User: The target is UPF0102 protein O6P33_00040 from Gammaproteobacteria.

Target sequence: MRRRLTKHLKIGKAAEQHALNHLKKSGLSIITQNWSCRFGEIDLIMLEQETVVFVEVRYRKNTHFGGALDSINQAKRDKLVRTAEVFLNEYPQWLEHSCRFDVITAQPCTAQVFNLDWIQDAFET

Starting nanobody, numbered sequentially along the chain: QLQLVESGGGLVQAGGSMRLSCAASRNVERDILGWHRQAPGKQRELVAKILFDRAYYADSVKGRFTISRDNTKNTVYLQMNSLKVEDTAVYYCAAKRVFSTRYYWGQGTQVTVSS

This is the structural model for those sequences.
């Protein structure tokens, strides 16, 4: 898609901002947002002490899906992992740090509020 | 399952050079590969690690040691130059995937630097 999907972008950005705020309150600081390469995009890249934390933020309309990890298929996981690897190759100062990949699912609760489900080490093999 | 086998260790005079090799039992192209060392009575410490073509070195070996890899042979190398007596240790090859907590270790190879 060459053009943005304006409707979905607005909802996704609100979910990303809630996730970012939650992570900051939890003691993480931001490295960058919406980092992309030819393989994909990482929503948030954060720093927790000595650990670089890659974060996929998902907006979830309802709760009849399984857990947060069940809704990310293997192909999507592979793309996210590959994208994070390219980031580390382009910014080697972070190679000296441990790395982790987290998933946050945001489900609407009330106006401008999301329920967040934060799964750390979501892609640990 | 990943098996790592180190080779190339031995006795060398201070100021000399030595190259260690570590052969992996499967493709490690997307692994963080590294060398660690443990001197008698000390804790194992990181010496160098590499992901793709980017390397990190402990301060004690910067400028003297070079880590490299050959993906066609599933092998990682440590070129050690200007060796010092304090470099004497058992050197271990290590591998892990970027987002895994599981390390795979080799059996180690002894490097002894004599004055």
């Amino acid at each position: 898609m060459r053009r943005r999907l304006t409707k979905h972008l607005k909802i996704g950005k609100a979910a990303e901002q809630h996730a970012l705020n939650h992570l900051k309150k939890s003691g993480l600081s931001i490295i960058t947002q919406n980092w992309s390469c030819r393989f994909g995009e990482i929503d948030l890249i954060m720093l927790e002490q000595e650990t670089v934390v890659f974060v996929e933020v998902r907006y979830r309309k309802n709760t009849h899906f399984g857990g947060a990890l069940d809704s990310i298929n293997q192909a999507k996981r592979d793309k996210l992992v590959r994208t994070a690897e390219v980031f580390l190759n382009e910014y080697p100062q972070w190679l000296e740090h441990s790395c982790r990949f987290d998933v946050i699912t945001a489900q609407p609760c009330t106006a401008q509020v999301f329920n967040l489900d934060w799964i750390q080490d979501a892609f640990e093999t | 399952q990943l098996q790592l086998v180190e080779s190339g260790g031995g006795l060398v005079q201070a100021g000399g050079s030595m190259r260690l090799s570590c052969a992996a039992s499967r493709n490690v192209e997307r692994d963080i590969l590294g060398w660690h060392r443990q001197a008698p009575g000390k804790q194992r410490e990181l010496v160098a690690k590499i992901l793709f073509d980017r390397a990190y070195y402990a301060d004690s070996v910067k400028g003297r040691f070079t880590i490299s890899r050959d993906n066609t042979k599933n092998t990682v190398y440590l070129q050690m130059n200007s060796l010092k007596v304090e470099d004497t240790a058992v050197y271990y090859c290590a591998a892990k995937r970027v987002f895994s907590t599981r390390y795979y270790w080799g059996q180690g190879t002894q490097v002894t630097v004599s004055s």

Advisor: Every structure and effect described here is a computed prediction, with no experimental confirmation.

User: The first variant is R30K, in the binder's CDR1. R30 forms a salt bridge with target E85, though it also lies near the positive charge of target R82. What does lysine do?

Advisor: Predicted binding is reduced, so the starting design remains the baseline. K30 keeps the charge but makes no lasting contact with the target. Arginine's longer reach and broad guanidinium group probably matter for engaging E85.

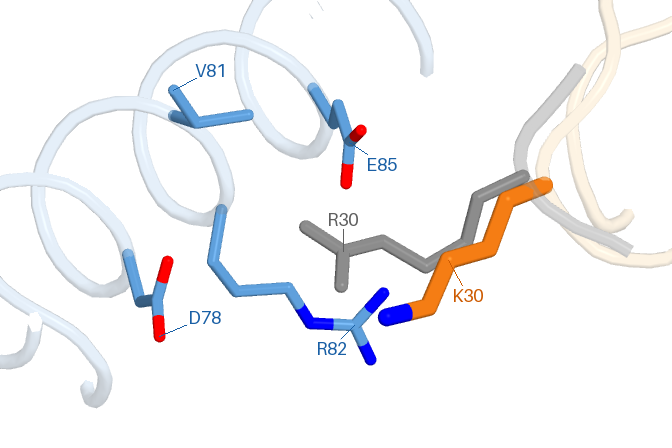
R30K with target D78, V81, R82 and E85, showing the old side chain in gray, the new one in orange and target residues in blue. In every panel, a dashed line is a polar contact in that particular model; the text follows the consensus of the predictions, so the two can differ.

User: In CDR3, T101 hydrogen-bonds to target E124. How does T101R fare?

Advisor: It is predicted to bind better and becomes the baseline. R101 rests against E124, hydrogen-bonds to it through the backbone and forms a salt bridge with target D121. A long, positive side chain seems well matched to this acidic loop region.

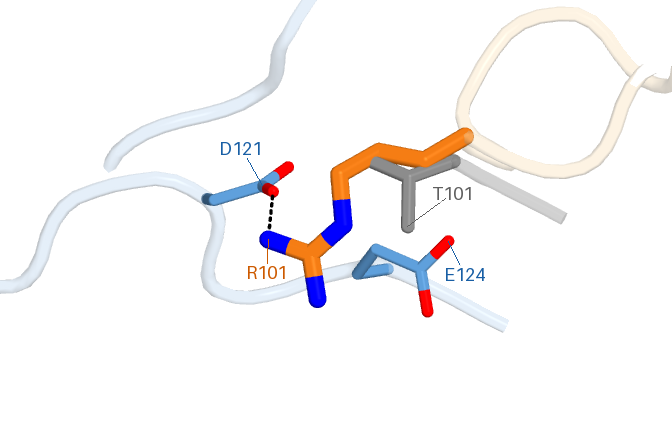
T101R beside target D121 and E124.

User: What about L51N+Y56S in CDR2? L51 sits against target L88 and L95, while Y56 lies along target E96 and hydrogen-bonds to it.

Advisor: Predicted affinity decreases sharply, and neither change is kept. N51 only grazes target N89 and L95, and S56 has no stable partner. The binder shifts, with its K49 trading a hydrogen bond to the L95 backbone for a salt bridge with E96. Losing nonpolar surface against the target's helices is a likely cause, but the two changes cannot be judged separately.

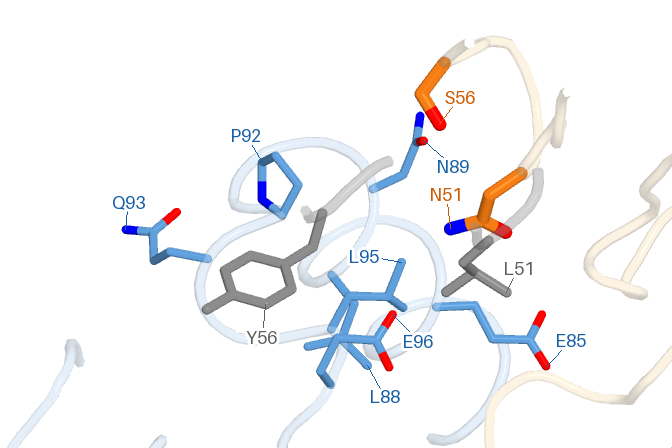
L51N+Y56S among target residues including L88, N89, L95 and E96.

User: R30I replaces the arginine that pairs with target E85, close to target R82. What is the effect?

Advisor: This variant is predicted to bind much worse and is set aside. It cannot be placed reliably on the target, so there are no new contacts to interpret. Together with the lysine result, this suggests that the E85 salt bridge outweighs any repulsion from R82.

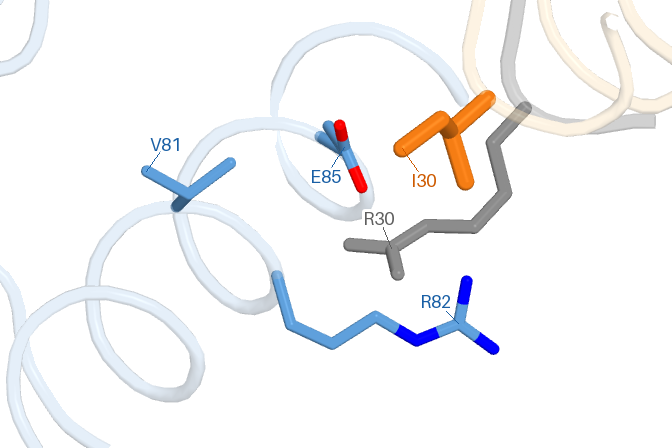
R30I with target V81, R82 and E85.

User: D53 in CDR2 makes a hydrogen bond with target N89. What happens with D53F?

Advisor: Predicted binding is essentially unchanged, and the baseline keeps D53. F53 loses the hydrogen bond and only brushes N89. That bond appears dispensable, at least when phenylalanine takes the position.

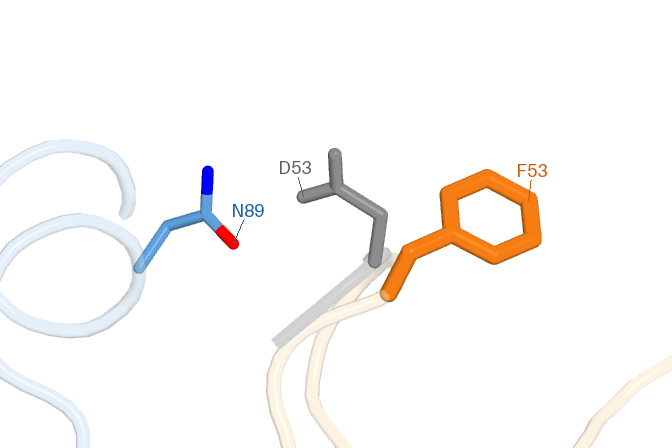
D53F next to target N89.

User: Consider F99R+R101F in CDR3. Binder F99 contacts target F54, V81, A84, C99, R100 and F101, while binder R101 engages target D121 and E124.

Advisor: The pair is predicted to be very harmful, so the baseline stands. No dependable binding arrangement emerges. One change brings a charge to a mostly hydrophobic patch and the other removes the salt bridge to D121, so either or both could be responsible.

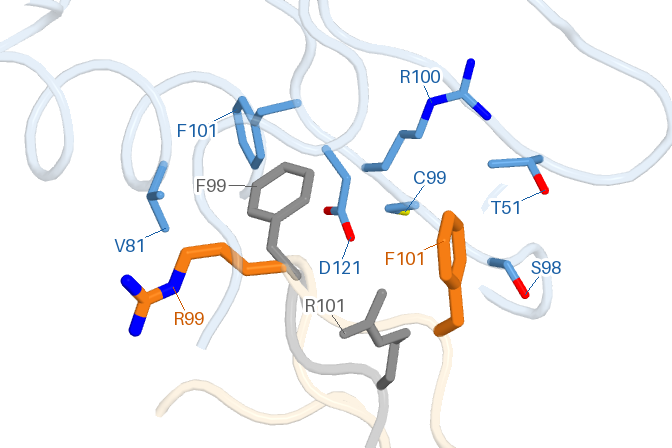
F99R+R101F with target residues including V81, C99, R100, F101 and D121.

User: And F99S+R101K, replacing the same phenylalanine on the hydrophobic patch and the same arginine by the acidic loop?

Advisor: Predicted affinity increases, and both changes enter the baseline. S99 touches only target V81. K101 preserves the salt bridge to D121 and the backbone hydrogen bond to E124, and lies against both residues. Elsewhere, binder L51 and V98 gain contact with target E85, and binder Y56 with target Q93. A smaller residue at 99 may let the wider interface settle, although this variant does not separate its contribution from the lysine's.

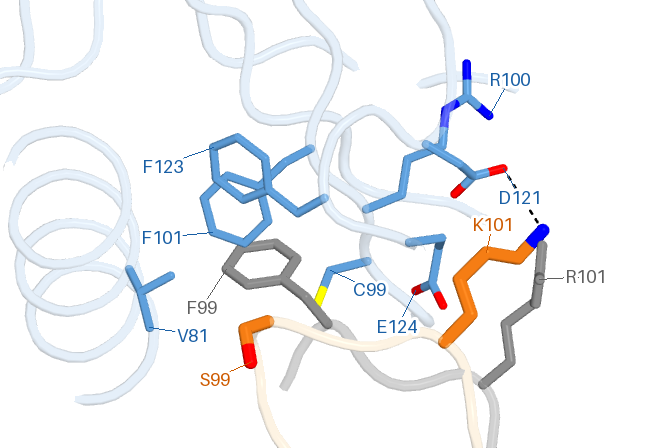
F99S+R101K with target residues including V81, F101, D121 and E124.

User: With S99 touching just target V81, what does S99L do?

Advisor: It is expected to reduce affinity greatly, and serine stays. L99 reaches target F54, V81, R100 and F101, but three contacts disappear elsewhere: binder L46 with target E96, binder Y56 with target Q93, and binder V98 with target L88. Filling this patch seems to compromise the fit along the helices.

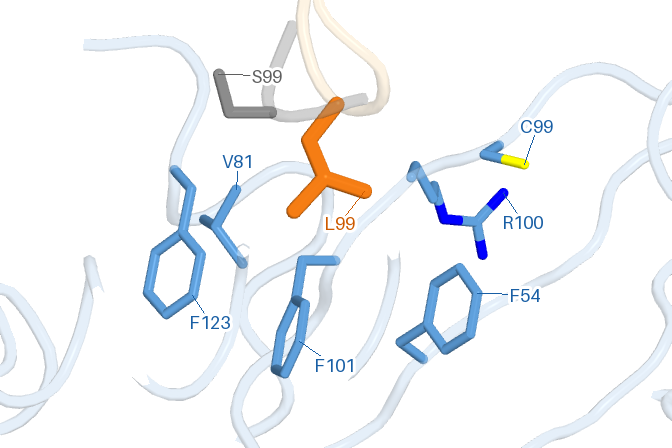
S99L among target F54, V81, C99, R100, F101 and F123.

User: How does D53I compare with the baseline, where the aspartate hydrogen-bonds to target N89?

Advisor: It is predicted to bind worse and is dropped. I53 barely reaches N89, and binder L46 and Y56 lose their respective contacts with target E96 and Q93. Phenylalanine gives up the same hydrogen bond harmlessly in an earlier baseline, so the trouble may be isoleucine's branching next to the backbone, which can strain a tight loop.

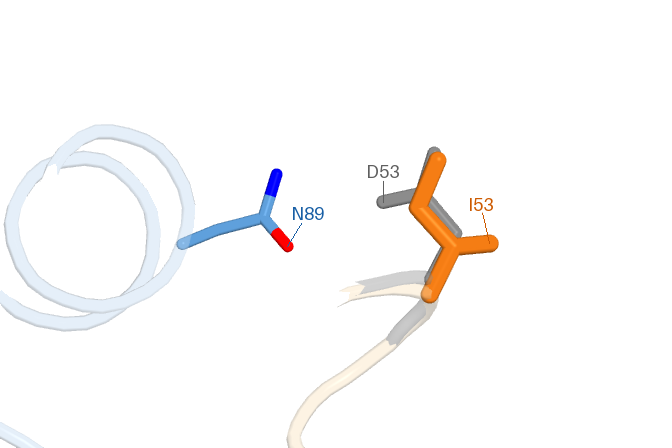
D53I alongside target N89.

User: Its CDR2 neighbor R54 rests on target N89 and P92. What is the prediction for R54I?

Advisor: Predicted binding is strongly reduced, leaving the baseline as it is. The modelled complex is too uncertain to show what I54 touches. One possibility is that this part of CDR2 needs a backbone shape that a β-branched residue adopts poorly.

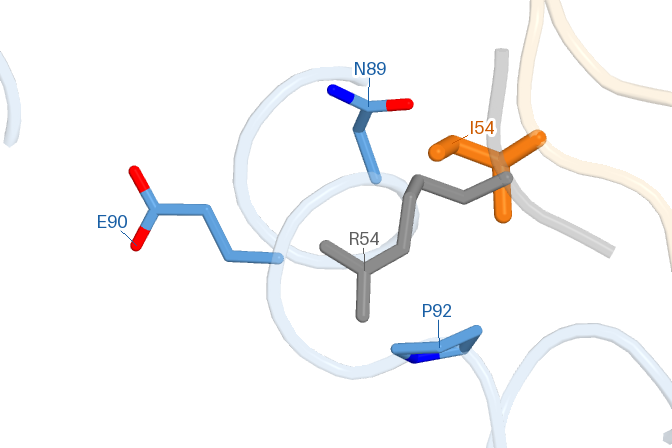
R54I with target N89, E90 and P92.

User: A55, also in CDR2, makes only glancing contact with target P92. What about A55V?

Advisor: Predicted affinity decreases steeply, so alanine is retained. The binder no longer takes up a well-defined position on the target. Alanine's faint contact does not explain so large an effect, though the bulkier valine might disturb the binder's own loop.

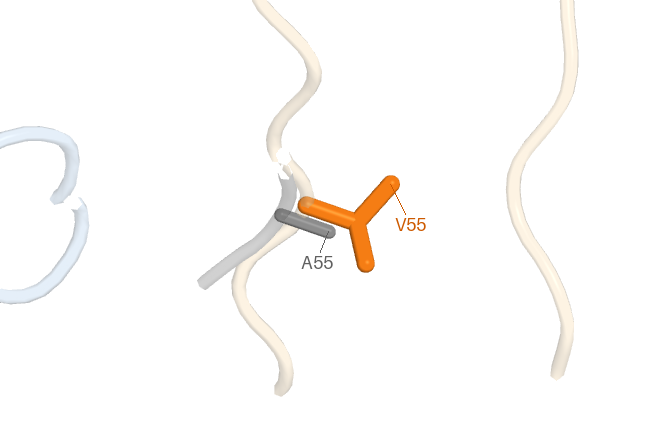
A55V, with no target residue near enough to be drawn.

User: In CDR1, I32 leans on target L95. How does I32L turn out?

Advisor: It is predicted to bind far worse, and I32 stays. L32 scarcely meets L95, and binder L46, L51 and Y56 lose contact with target E96, E85 and Q93, respectively. The two side chains have the same size and similar hydrophobicity, so shape is probably what counts. Isoleucine may support the seating of the surrounding surface.

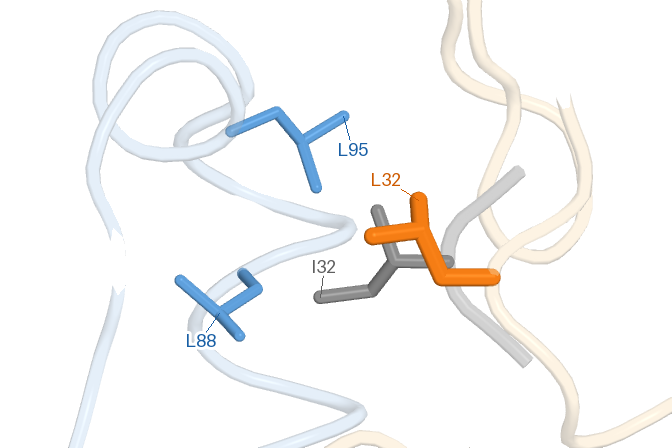
I32L near target L88 and L95.

User: S99I replaces the CDR3 serine that sits against target V81. What follows?

Advisor: The change is predicted to be harmful and is not carried forward. I99 contacts target V81, F101 and F123. Meanwhile, binder Y56 loses its packing against target Q93, binder V98 against target F101, and binder K101 against target D121. As with leucine, extra local contact appears to come at the expense of other positions.

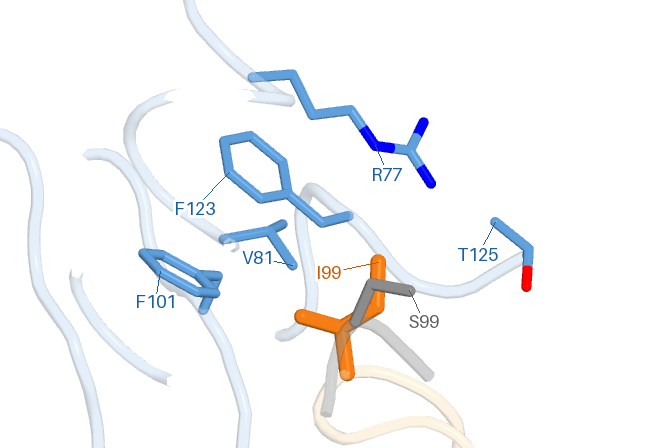
S99I among target R77, V81, F101, F123 and T125.

User: What does D53Q+R54F do? D53 supplies a hydrogen bond to target N89, and R54 lies against N89 and P92.

Advisor: Together they are expected to reduce affinity substantially, and neither is adopted. The prediction offers no trustworthy placement from which to read contacts. An aromatic ring at 54 may crowd the loop against the target, but the glutamine could also contribute.

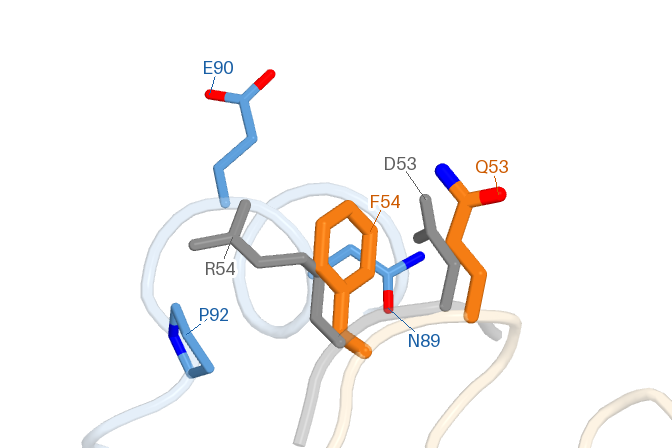
D53Q+R54F with target N89, E90 and P92.

User: Suppose only the arginine on target N89 and P92 changes, as R54H?

Advisor: Predicted binding is reduced, so the baseline holds. H54 still contacts both residues and even forms hydrogen bonds with N89, including one to its backbone. Binder Y56, however, loses touch with target Q93. The local contacts do not account for the decline, which may reflect a less favorable seating of CDR2.

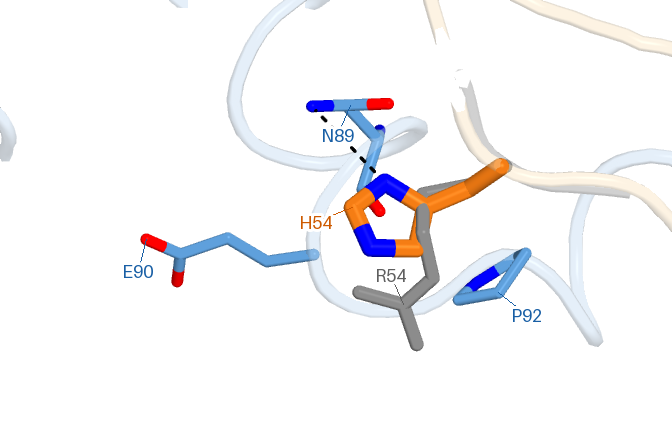
R54H beside target N89, E90 and P92.

User: And R54G, at that same position against target N89 and P92?

Advisor: Predicted binding is improved, and R54G joins the baseline. G54 hydrogen-bonds to N89 through its backbone, and binder D53 gains a backbone hydrogen bond to N89 as well. Glycine has no side chain to accommodate and allows backbone angles that are costly for other residues. It probably lets the loop present its main chain to N89, which would fit the poorer predictions for larger residues here.

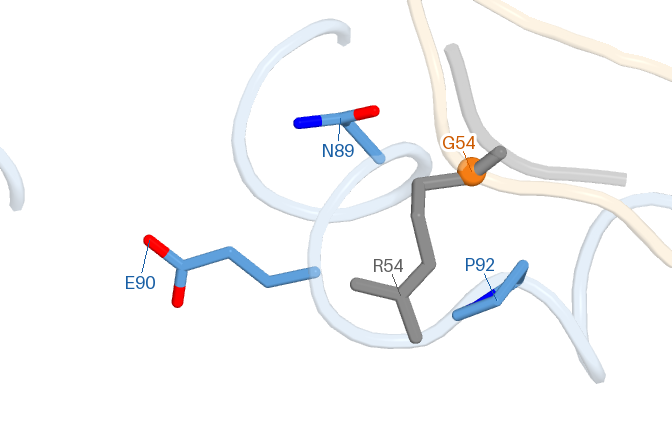
R54G near target N89, E90 and P92.

User: A55 is still only just in contact with target P92. What does A55S do?

Advisor: It is predicted to be harmless but brings no clear gain, so the baseline keeps alanine. S55 skims target P92 and L95. Set beside the valine result, this suggests that small size matters more than polarity at this position.

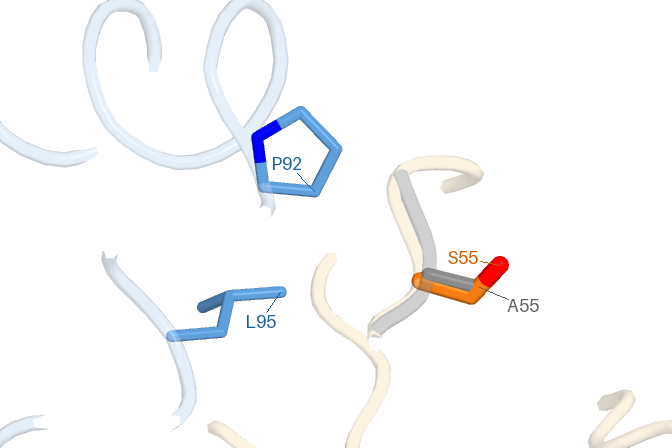
A55S with target P92 and L95.

User: Which design ranks best overall?

Advisor: It is the one carrying R54G+F99S+T101K relative to the starting nanobody. It is predicted to bind far better than the start, and its interface is modelled with confidence.

Final sequence: QLQLVESGGGLVQAGGSMRLSCAASRNVERDILGWHRQAPGKQRELVAKILFDGAYYADSVKGRFTISRDNTKNTVYLQMNSLKVEDTAVYYCAAKRVSSKRYYWGQGTQVTVSS

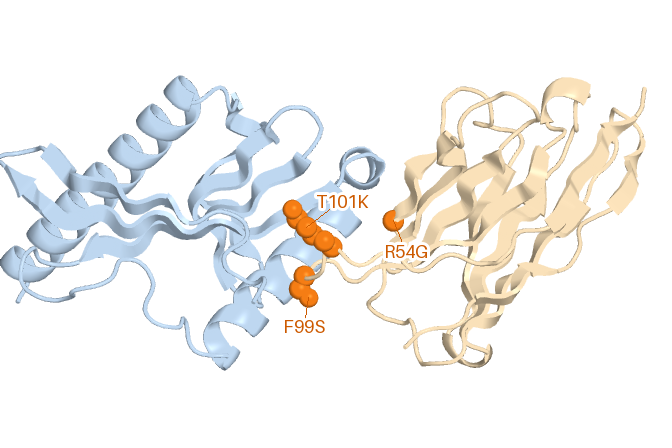
The whole final complex, with the target in pale blue, the binder in pale orange and the side chains that differ from the start as orange spheres.

User: What does this target want from a binder?

Advisor: The predictions favor a closely fitted hydrophobic center, with binder I32, L51 and V98 covering target L88 and L95. Around it, binder F52 lies on target E85 and N89, binder K49 hydrogen-bonds to the L95 backbone, and binder Y56 and framework residue L46 meet target E96. Two positive side chains suit the target's acidic sites: arginine at binder position 30 for E85, and lysine or arginine at 101 for D121 and E124.

Elsewhere the predictions favor small binder residues: glycine at 54 so that the backbone can bond to target N89, alanine or serine at 55, and serine at 99 alongside K101. Position 53 accepts aspartate or phenylalanine.

They disfavor β-branched residues at 53 to 55, lysine or isoleucine at 30, leucine at 32, and replacing L51 and Y56 together with small polar residues. Leucine and isoleucine at 99 are also best avoided, since they touch more of the target locally while contacts elsewhere are lost and predicted affinity decreases.